# Substitutions in a nanobody modelled against PerR

An arginine projects from a helix of the peroxide-responsive repressor PerR from Chloroflexota, and the CDR1 and CDR3 loops of the starting nanobody gather around it. All structures and binding effects described here come from computation, and none has been measured.

Target sequence: MPSFLEQASDAIRQSGGRMTGQRQIIVNLLESATGQLDVDDLHRLARKQDQHISLATVYRTLNVLEDAGLIQPRYQSPEHEHKYYERVGSGQVYHFTCRVCRKIIPFHSELIQELKHHLSKQLDLEVLNACVCLDGLCPECQKQQAQTDR

Starting nanobody: QVQLVESGGGLVQAGGSLRLSCAASGRTFSVDLYGWFRQAPGKERESVAAIMWKRGNTHYADSVKGRFTISRDNSKNTVYLQMNSLKPEDTAVYYCAAQEYTDDDYLNRYQYWGQGTQVTVSS

Co-folded model of the target and the binder:
């Protein structure tokens, strides 16, 4: 199974670009991240290693990786005011959005990893990512709806 | 060979709004990044906002977050800067700029610039 760095290098080359030292810094930061990073955090961290890294280089690298399916955007609020990025297939934090109050509840579930493992064995597949999108009613809004129905 | 023409500047009272436009023409197919910059008298030019053309990724200077919105209209090859809750400190000449795609970190600069449009915010 190719590493994230190898996959990113292939994606950048296939897009017609080069895996520059600055792009490698950005890719390594994404590989080592345990959670979600926004562009400002990624740029700040990258500049600690090379102060010449521009914001444009960060965007261009992220866009190539996203086009290749190696990273995915995440939003933590329904307004989508702040865009975050995470590796496809990394220790994933998922989000539930309440339809009524729009509260966002983060969660992690070992069941999603167990599902990926089970299907990989059962169907002889290499499952790299599972997208889980949940929306509904948070506990507070469920109580309010139940009170109204009564 | 990209030409950028700004419009929409003017005089506005504090708390007011303005929308700047930047019309791009010429060989725009290689441009992947547009930005708004501003320069007040006696100060260095500073970045205000940027937008990646294809995906619409946006970025803002801390001083304008929540007040300014950069956007694009693909059909008109135009970039906008909606400026709300304007302050006297926002008074400057505003420039539209464009950058062609590059993977060369040391040539990663905006190559095309507009003439600028004056924004004056009175107290």
């Amino acid at each position: 199974m190719p590493s994230f760095l190898e996959q990113a290098s292939d994606a950048i080359r296939q897009s017609g670009g080069r895996m520059t030292g600055q792009r490698q810094i950005i890719v390594n930061l994404l590989e080592s991240a345990t959670g979600q990073l926004d562009v400002d955090d990624l740029h700040r961290l990258a500049r600690k290693q090379d102060q010449h890294i521009s914001l444009a280089t960060v965007y261009r690298t992220l866009n190539v990786l996203e086009d290749a399916g190696l990273i995915q955007p995440r939003y933590q609020s329904p307004e989508h005011e702040h865009k975050y990025y995470e590796r496809v297939g990394s220790g994933q934090v998922y989000h539930f959005t309440c339809r009524v109050c729009r509260k966002i509840i983060p969660f992690h579930s070992e069941l999603i990893q167990e599902l990926k493992h089970h299907l990989s064995k059962q169907l002889d597949l290499e499952v790299l990512n599972a997208c889980v999108c949940l929306d509904g009613l948070c506990p507070e809004c469920q109580k309010q709806q139940a009170q109204t129905d009564r | 060979q990209v030409q950028l023409v700004e419009s929409g500047g003017g005089l506005v009272q504090a708390g007011g709004s303005l929308r700047l436009s930047c019309a791009a023409s010429g060989r725009t197919f290689s441009v992947d990044l547009y930005g708004w910059f501003r320069q007040a008298p006696g100060k260095e030019r500073e970045s205000v906002a940027a937008i990646m053309w294809k995906r619409g990724n946006t970025h803002y200077a801390d001083s304008v977050k929540g007040r300014f919105t950069i956007s694009r209209d693909n059909s008109k090859n135009t970039v906008y800067l909606q400026m709300n809750s304007l302050k006297p400190e926002d008074t400057a000449v505003y420039y539209c700029a464009a950058q062609e795609y590059t993977d060369d970190d040391y040539l990663n600069r905006y190559q095309y610039w507009g003439q600028g449009t004056q924004v004056t915010v009175s107290s």

Numbering is sequential along each chain, with no antibody scheme applied. The arginine is target Arg60. The binder's CDR2 lies across target Tyr59 and Asn63, while CDR3 extends toward the target loop around Arg18. Each mutant is built on the incumbent, the best design so far, and compared with it.

## 1. L33I and D103N

Binder Leu33 grazes target Ala56 and Arg60, while Asp103 lies against target Gly17 and forms a salt bridge with Arg18. The mutant ranks lower. It has no reliable pose, so although losing the charge beside Arg18 may matter, neither substitution can be singled out.

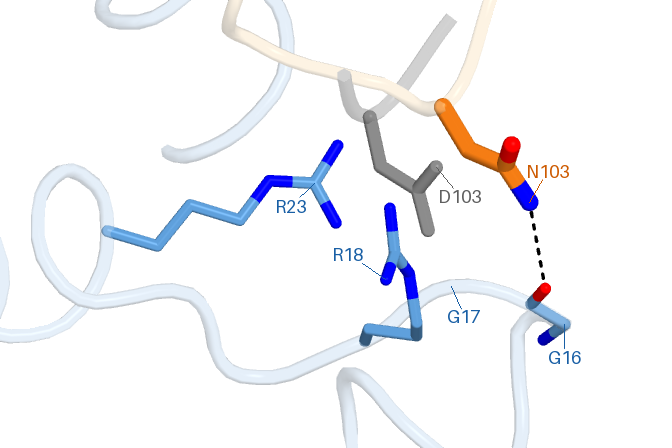
D103N is shown with the old side chain in gray, the new one in orange, and target Gly17, Arg18 and Arg23 in blue. In every panel, a dashed line is a polar contact in that particular model; some don't hold up in repeat predictions, and the text doesn't count them.

## 2. D103L and D104Q

Binder Asp103, the partner of target Arg18, changes along with Asp104, which only brushes that arginine. Predicted binding is reduced, and again the nanobody cannot be placed with confidence. Removing neighbouring acids plausibly weakens the attraction to this basic loop.

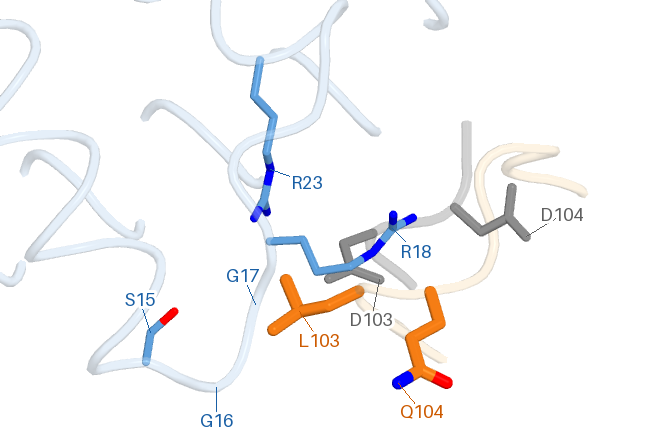
D103L and D104Q are laid onto the earlier design's pose near target Gly17, Arg18 and Arg23.

## 3. F29S and L33F

In CDR1, Phe29 makes no consistent contact with the target, and Leu33 just reaches target Ala56 and Arg60. This mutant scores far above the starting design and becomes the incumbent, carrying both substitutions forward.

Ser29 stays out of the interface, whereas Phe33 rests against target Leu55, Ala56 and Tyr59. Binder Met52 also gains contact with target Arg60, and Asp105 a hydrogen bond to target Thr20. The ring probably covers a hydrophobic patch that leucine cannot span, though the paired change leaves the credit unresolved.

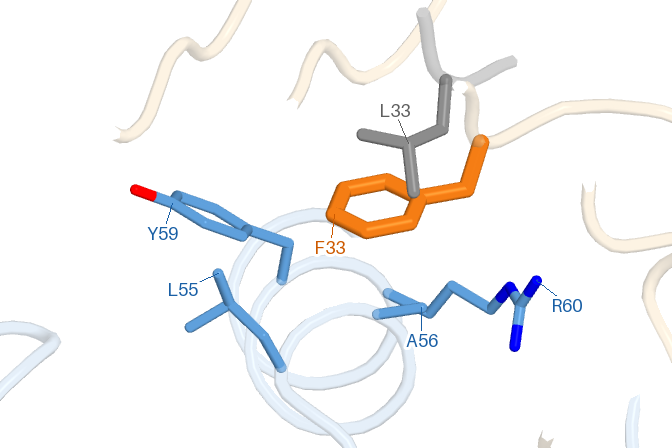
L33F is shown with target Leu55, Ala56, Tyr59 and Arg60.

## 4. H59L

Binder His59, in CDR2, hydrogen-bonds to target Asp40 and sits against target Leu55 and Tyr59. With leucine there, predicted affinity is far lower. No dependable pose emerges, but leucine cannot donate a side-chain hydrogen bond, and may leave the Asp40 carboxylate facing hydrocarbon.

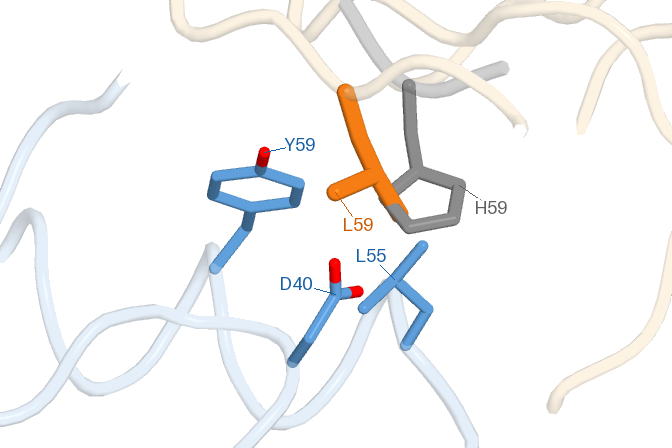
H59L is shown beside target Asp40, Leu55 and Tyr59.

## 5. Q99E

In the incumbent, CDR3 residue Gln99 makes only glancing contact with target Ser54, Ala56 and Arg60. The calculation favors the substitution, and Glu99 joins the incumbent.

The glutamate hydrogen-bonds to Ser54, lies against Ala56 and forms a salt bridge with Arg60. Since the shape hardly changes, charge is the likely cause. Further along the loop, Tyr106 regains contact with target His52, while Asp103 loses its packing against target Gly17 and Arg18.

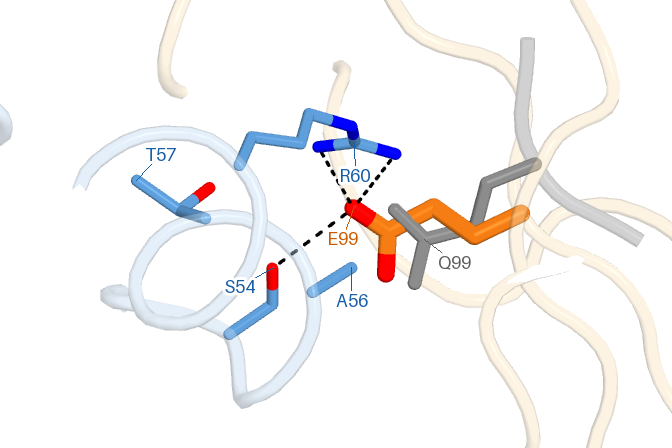
Q99E is shown with target Ser54, Ala56, Thr57 and Arg60.

## 6. M52D

Met52 of CDR2 lies across target Tyr59 and Arg60. The aspartate mutant scores below the incumbent. Asp52 still touches Tyr59 and adds a hydrogen bond to target Asn63, but it loses Arg60, and the backbone of binder Thr58 no longer bonds to Tyr59. A long nonpolar side chain seems to fill this space better than a short acid.

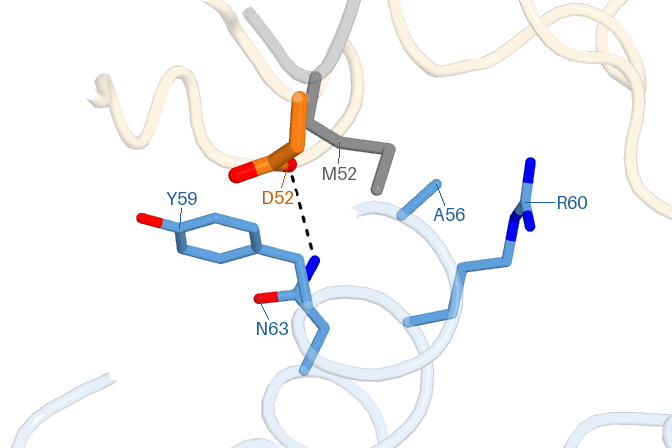
M52D is shown among target Ala56, Tyr59, Arg60 and Asn63.

## 7. Y101D

Tyr101 of CDR3 leans on target Arg60. Replacing it with aspartate is disfavored by the calculation. Asp101 does form a salt bridge with Arg60, but binder Asp32 loses its own, and binder Asp62 comes close to the like-charged target Asp40. The added acid may simply compete for an arginine that already has partners.

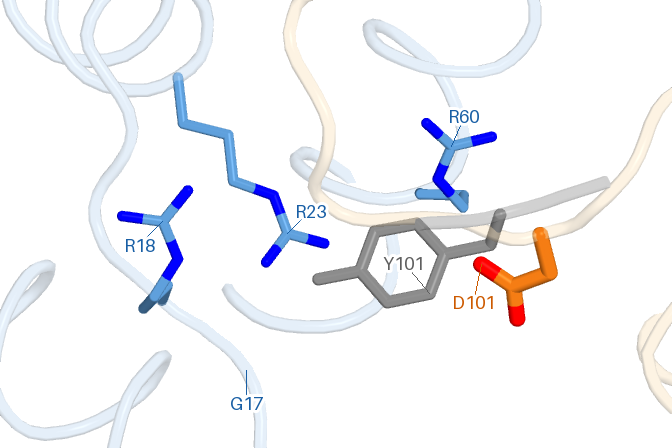
Y101D is shown with target Arg18, Arg23 and Arg60.

## 8. H59V

Valine replaces binder His59, whose ring bonds to target Asp40 and contacts Leu55 and Tyr59. The mutant ranks far lower. Of those target residues, Val59 reaches only Leu55, which suggests that the position needs histidine's polarity, its reach, or both.

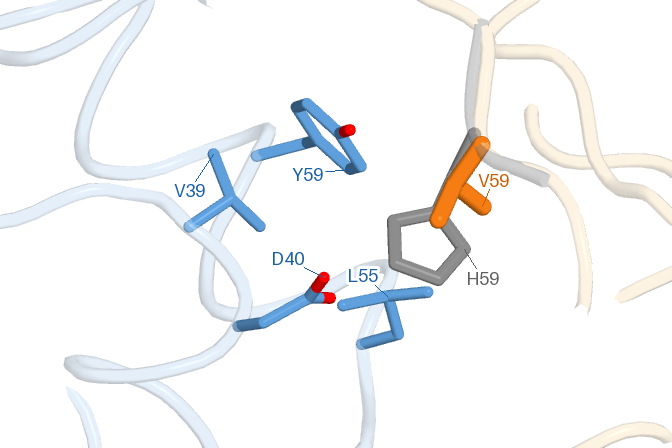
H59V is shown with target Val39, Asp40, Leu55 and Tyr59.

## 9. D32N and H59N

Binder Asp32 pairs with target Arg60, and binder His59 with target Asp40. When both become asparagine, predicted binding is greatly reduced, and the pose is too uncertain to interpret. Asn32 lacks the charge for a salt bridge, and Asn59 is polar but has no ring, so either could contribute.

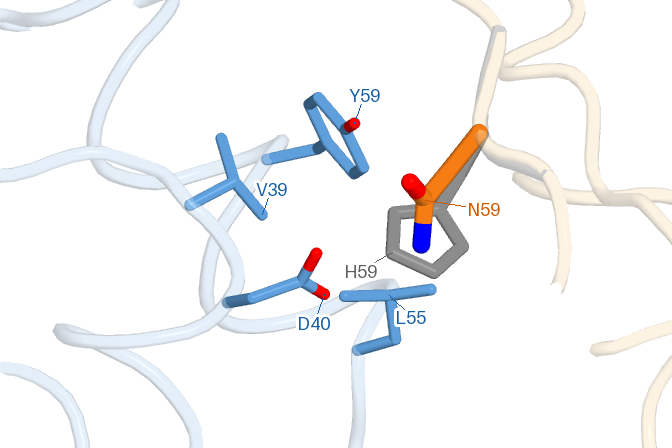
H59N is laid onto the earlier design's pose beside target Asp40, Leu55 and Tyr59.

## 10. E99T

Binder Glu99 engages target Ser54, Ala56 and Arg60. Predicted affinity is lower with threonine. Thr99 only skims Ala56 and Arg60, making neither the salt bridge nor the bond to Ser54. Binder Asn108 picks up a hydrogen bond to Arg60, but this apparently cannot replace a long, charged side chain.

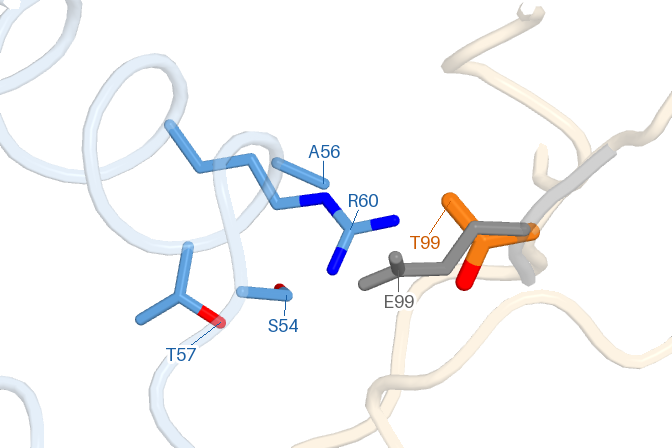
E99T is shown near target Ser54, Ala56, Thr57 and Arg60.

## 11. E100F

Glu100 of CDR3 has only marginal contact with target Arg60. The mutant scores far below the incumbent. Phe100 is just as peripheral, and the shifts elsewhere, including the separation of binder Tyr106 from target His52, are modest. The contacts do not explain a drop this large.

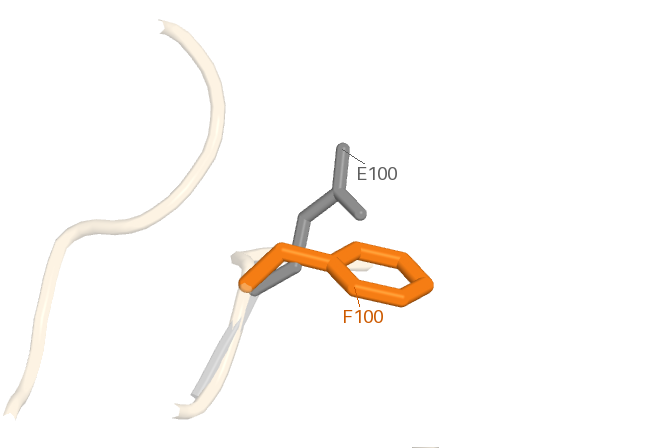
E100F is shown with no target residue close enough to be drawn.

## 12. D32Q and R55Y

Binder Asp32 forms a salt bridge with target Arg60, while Arg55 of CDR2 hydrogen-bonds to target Asn63 and pairs with Glu66 and Asp67. The calculation strongly disfavors this mutant and yields no trustworthy pose. Both substitutions remove a charge complementary to the target, and one adds a bulky ring, but their effects cannot be separated.

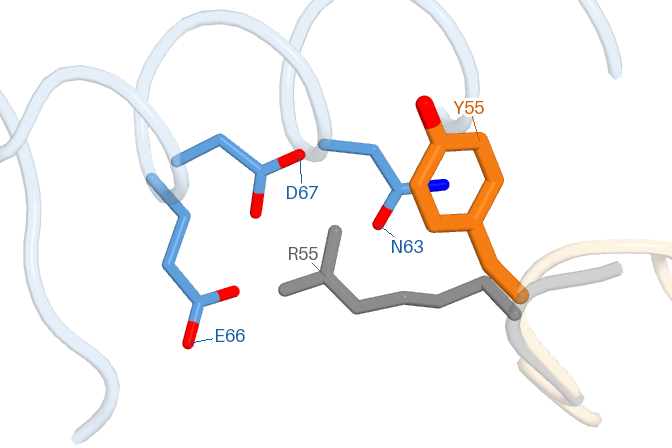
R55Y is shown with target Asn63, Glu66 and Asp67.

## 13. D105Y

Asp105 of CDR3 hydrogen-bonds to target Thr20 and the backbone of Gln22. With tyrosine, predicted binding is reduced. The ring touches both residues but bonds to neither. Gln22 lies at the start of a helix, where exposed backbone amides probably suit a small carboxylate better.

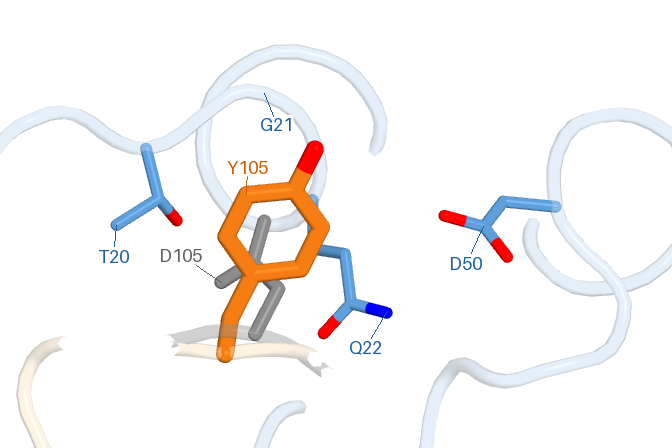
D105Y is shown with target Thr20, Gly21, Gln22 and Asp50.

## 14. F33L and E99Q

Binder Phe33 covers target Leu55, Ala56 and Tyr59, and binder Glu99 links target Ser54 and Arg60. Restoring both starting residues gives a mutant that ranks far lower.

Leu33 keeps only Ala56, and Gln99 offers Arg60 a hydrogen bond in place of a salt bridge. Binder Ser29 is still present, so F29S alone seems unable to account for the earlier gains.

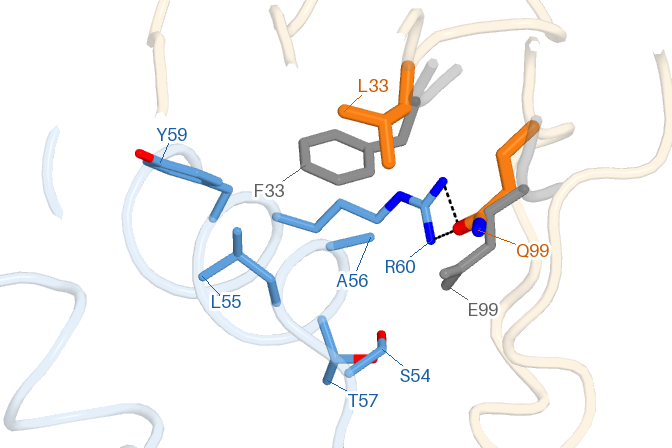
F33L and E99Q are shown with target Ser54, Leu55, Ala56, Tyr59 and Arg60.

## 15. Y101N

Binder Tyr101, resting on target Arg60, becomes asparagine. Predicted binding is essentially unchanged, and the incumbent keeps its tyrosine. Asn101 maintains the same contact, so the ring appears dispensable. This also points to charge as the difficulty with the similarly sized aspartate.

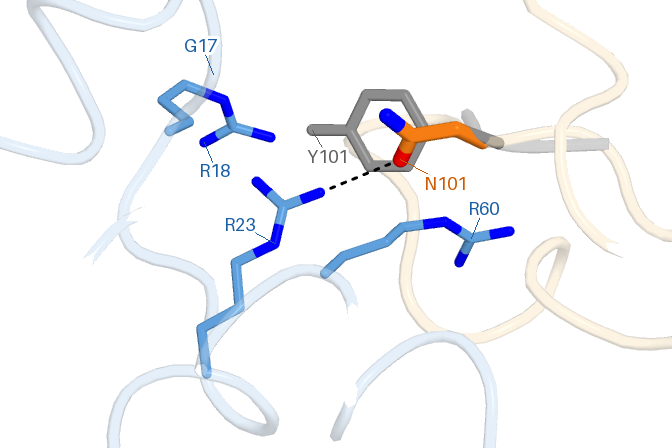
Y101N is shown near target Arg18, Arg23 and Arg60.

## 16. Y101P

Proline takes the place of binder Tyr101 alongside target Arg60. Here predicted affinity is lower. Pro101 still meets Arg60, although binder Arg55 loses a hydrogen bond to target Asn63. The local contacts offer no explanation, but proline may restrict the CDR3 backbone unfavorably.

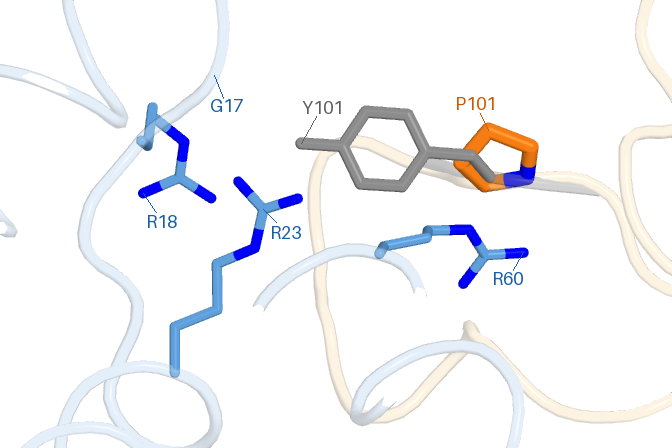
Y101P is shown beside target Arg18, Arg23 and Arg60.

## 17. R55P

Binder Arg55 hydrogen-bonds to target Asn63 and forms salt bridges with target Glu66 and Asp67. The proline mutant ranks about level with the incumbent, which is retained.

Pro55 keeps only the packing against Asn63, while binder Met52 gains contact with target Ala56. The salt bridges apparently add little net benefit, perhaps because water competes for them. The result for D32Q with R55Y may therefore owe more to losing Asp32 or introducing tyrosine.

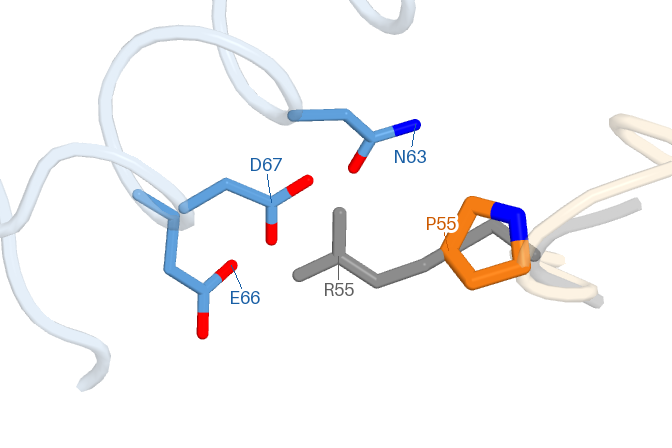
R55P is shown with target Asn63, Glu66 and Asp67.

## What this target wants from a binder

The best design carries F29S, L33F and Q99E. It ranks far higher than the starting nanobody, and its interface is predicted with moderate confidence.

Final nanobody: QVQLVESGGGLVQAGGSLRLSCAASGRTSSVDFYGWFRQAPGKERESVAAIMWKRGNTHYADSVKGRFTISRDNSKNTVYLQMNSLKPEDTAVYYCAAEEYTDDDYLNRYQYWGQGTQVTVSS

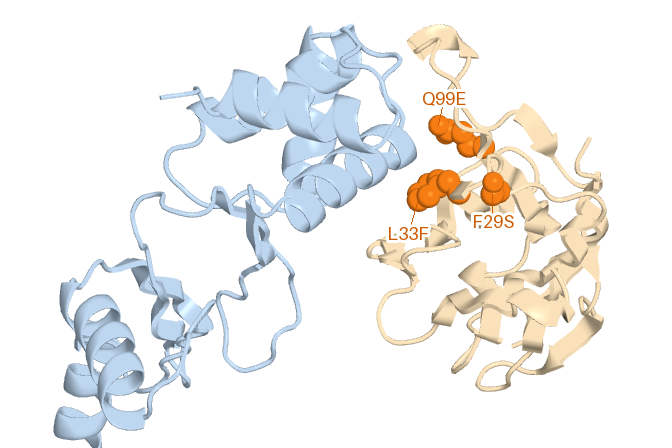
The final complex has the target in pale blue, the binder in pale orange, and the side chains that differ from the start as orange spheres.

The predictions favor a binder that covers the target's Leu55, Ala56 and Tyr59 patch and places acids at particular points around Arg60. For packing, that means phenylalanine at binder position 33, although it is never changed alone, and methionine at 52. Histidine at 59 combines packing with a hydrogen bond to target Asp40, and every mutant lacking it ranks far lower.

For polar contacts, the calculation prefers glutamate at binder position 99, reaching both target Ser54 and Arg60, and aspartate at 105, facing target Thr20 and Gln22. Binder Glu100 is worth keeping despite its unexplained role. So, more tentatively, are Asp32 and Asp103, which change only alongside other residues.

There is some latitude at binder positions 55, which accepts proline, and 101, which accepts asparagine. The predictions argue against aliphatic residues at 59, aromatic rings in place of the acids at 100 and 105, and proline at 101. They also disfavor extra aspartates at 52 or 101, so being near the target's arginine is not enough to make an acid useful.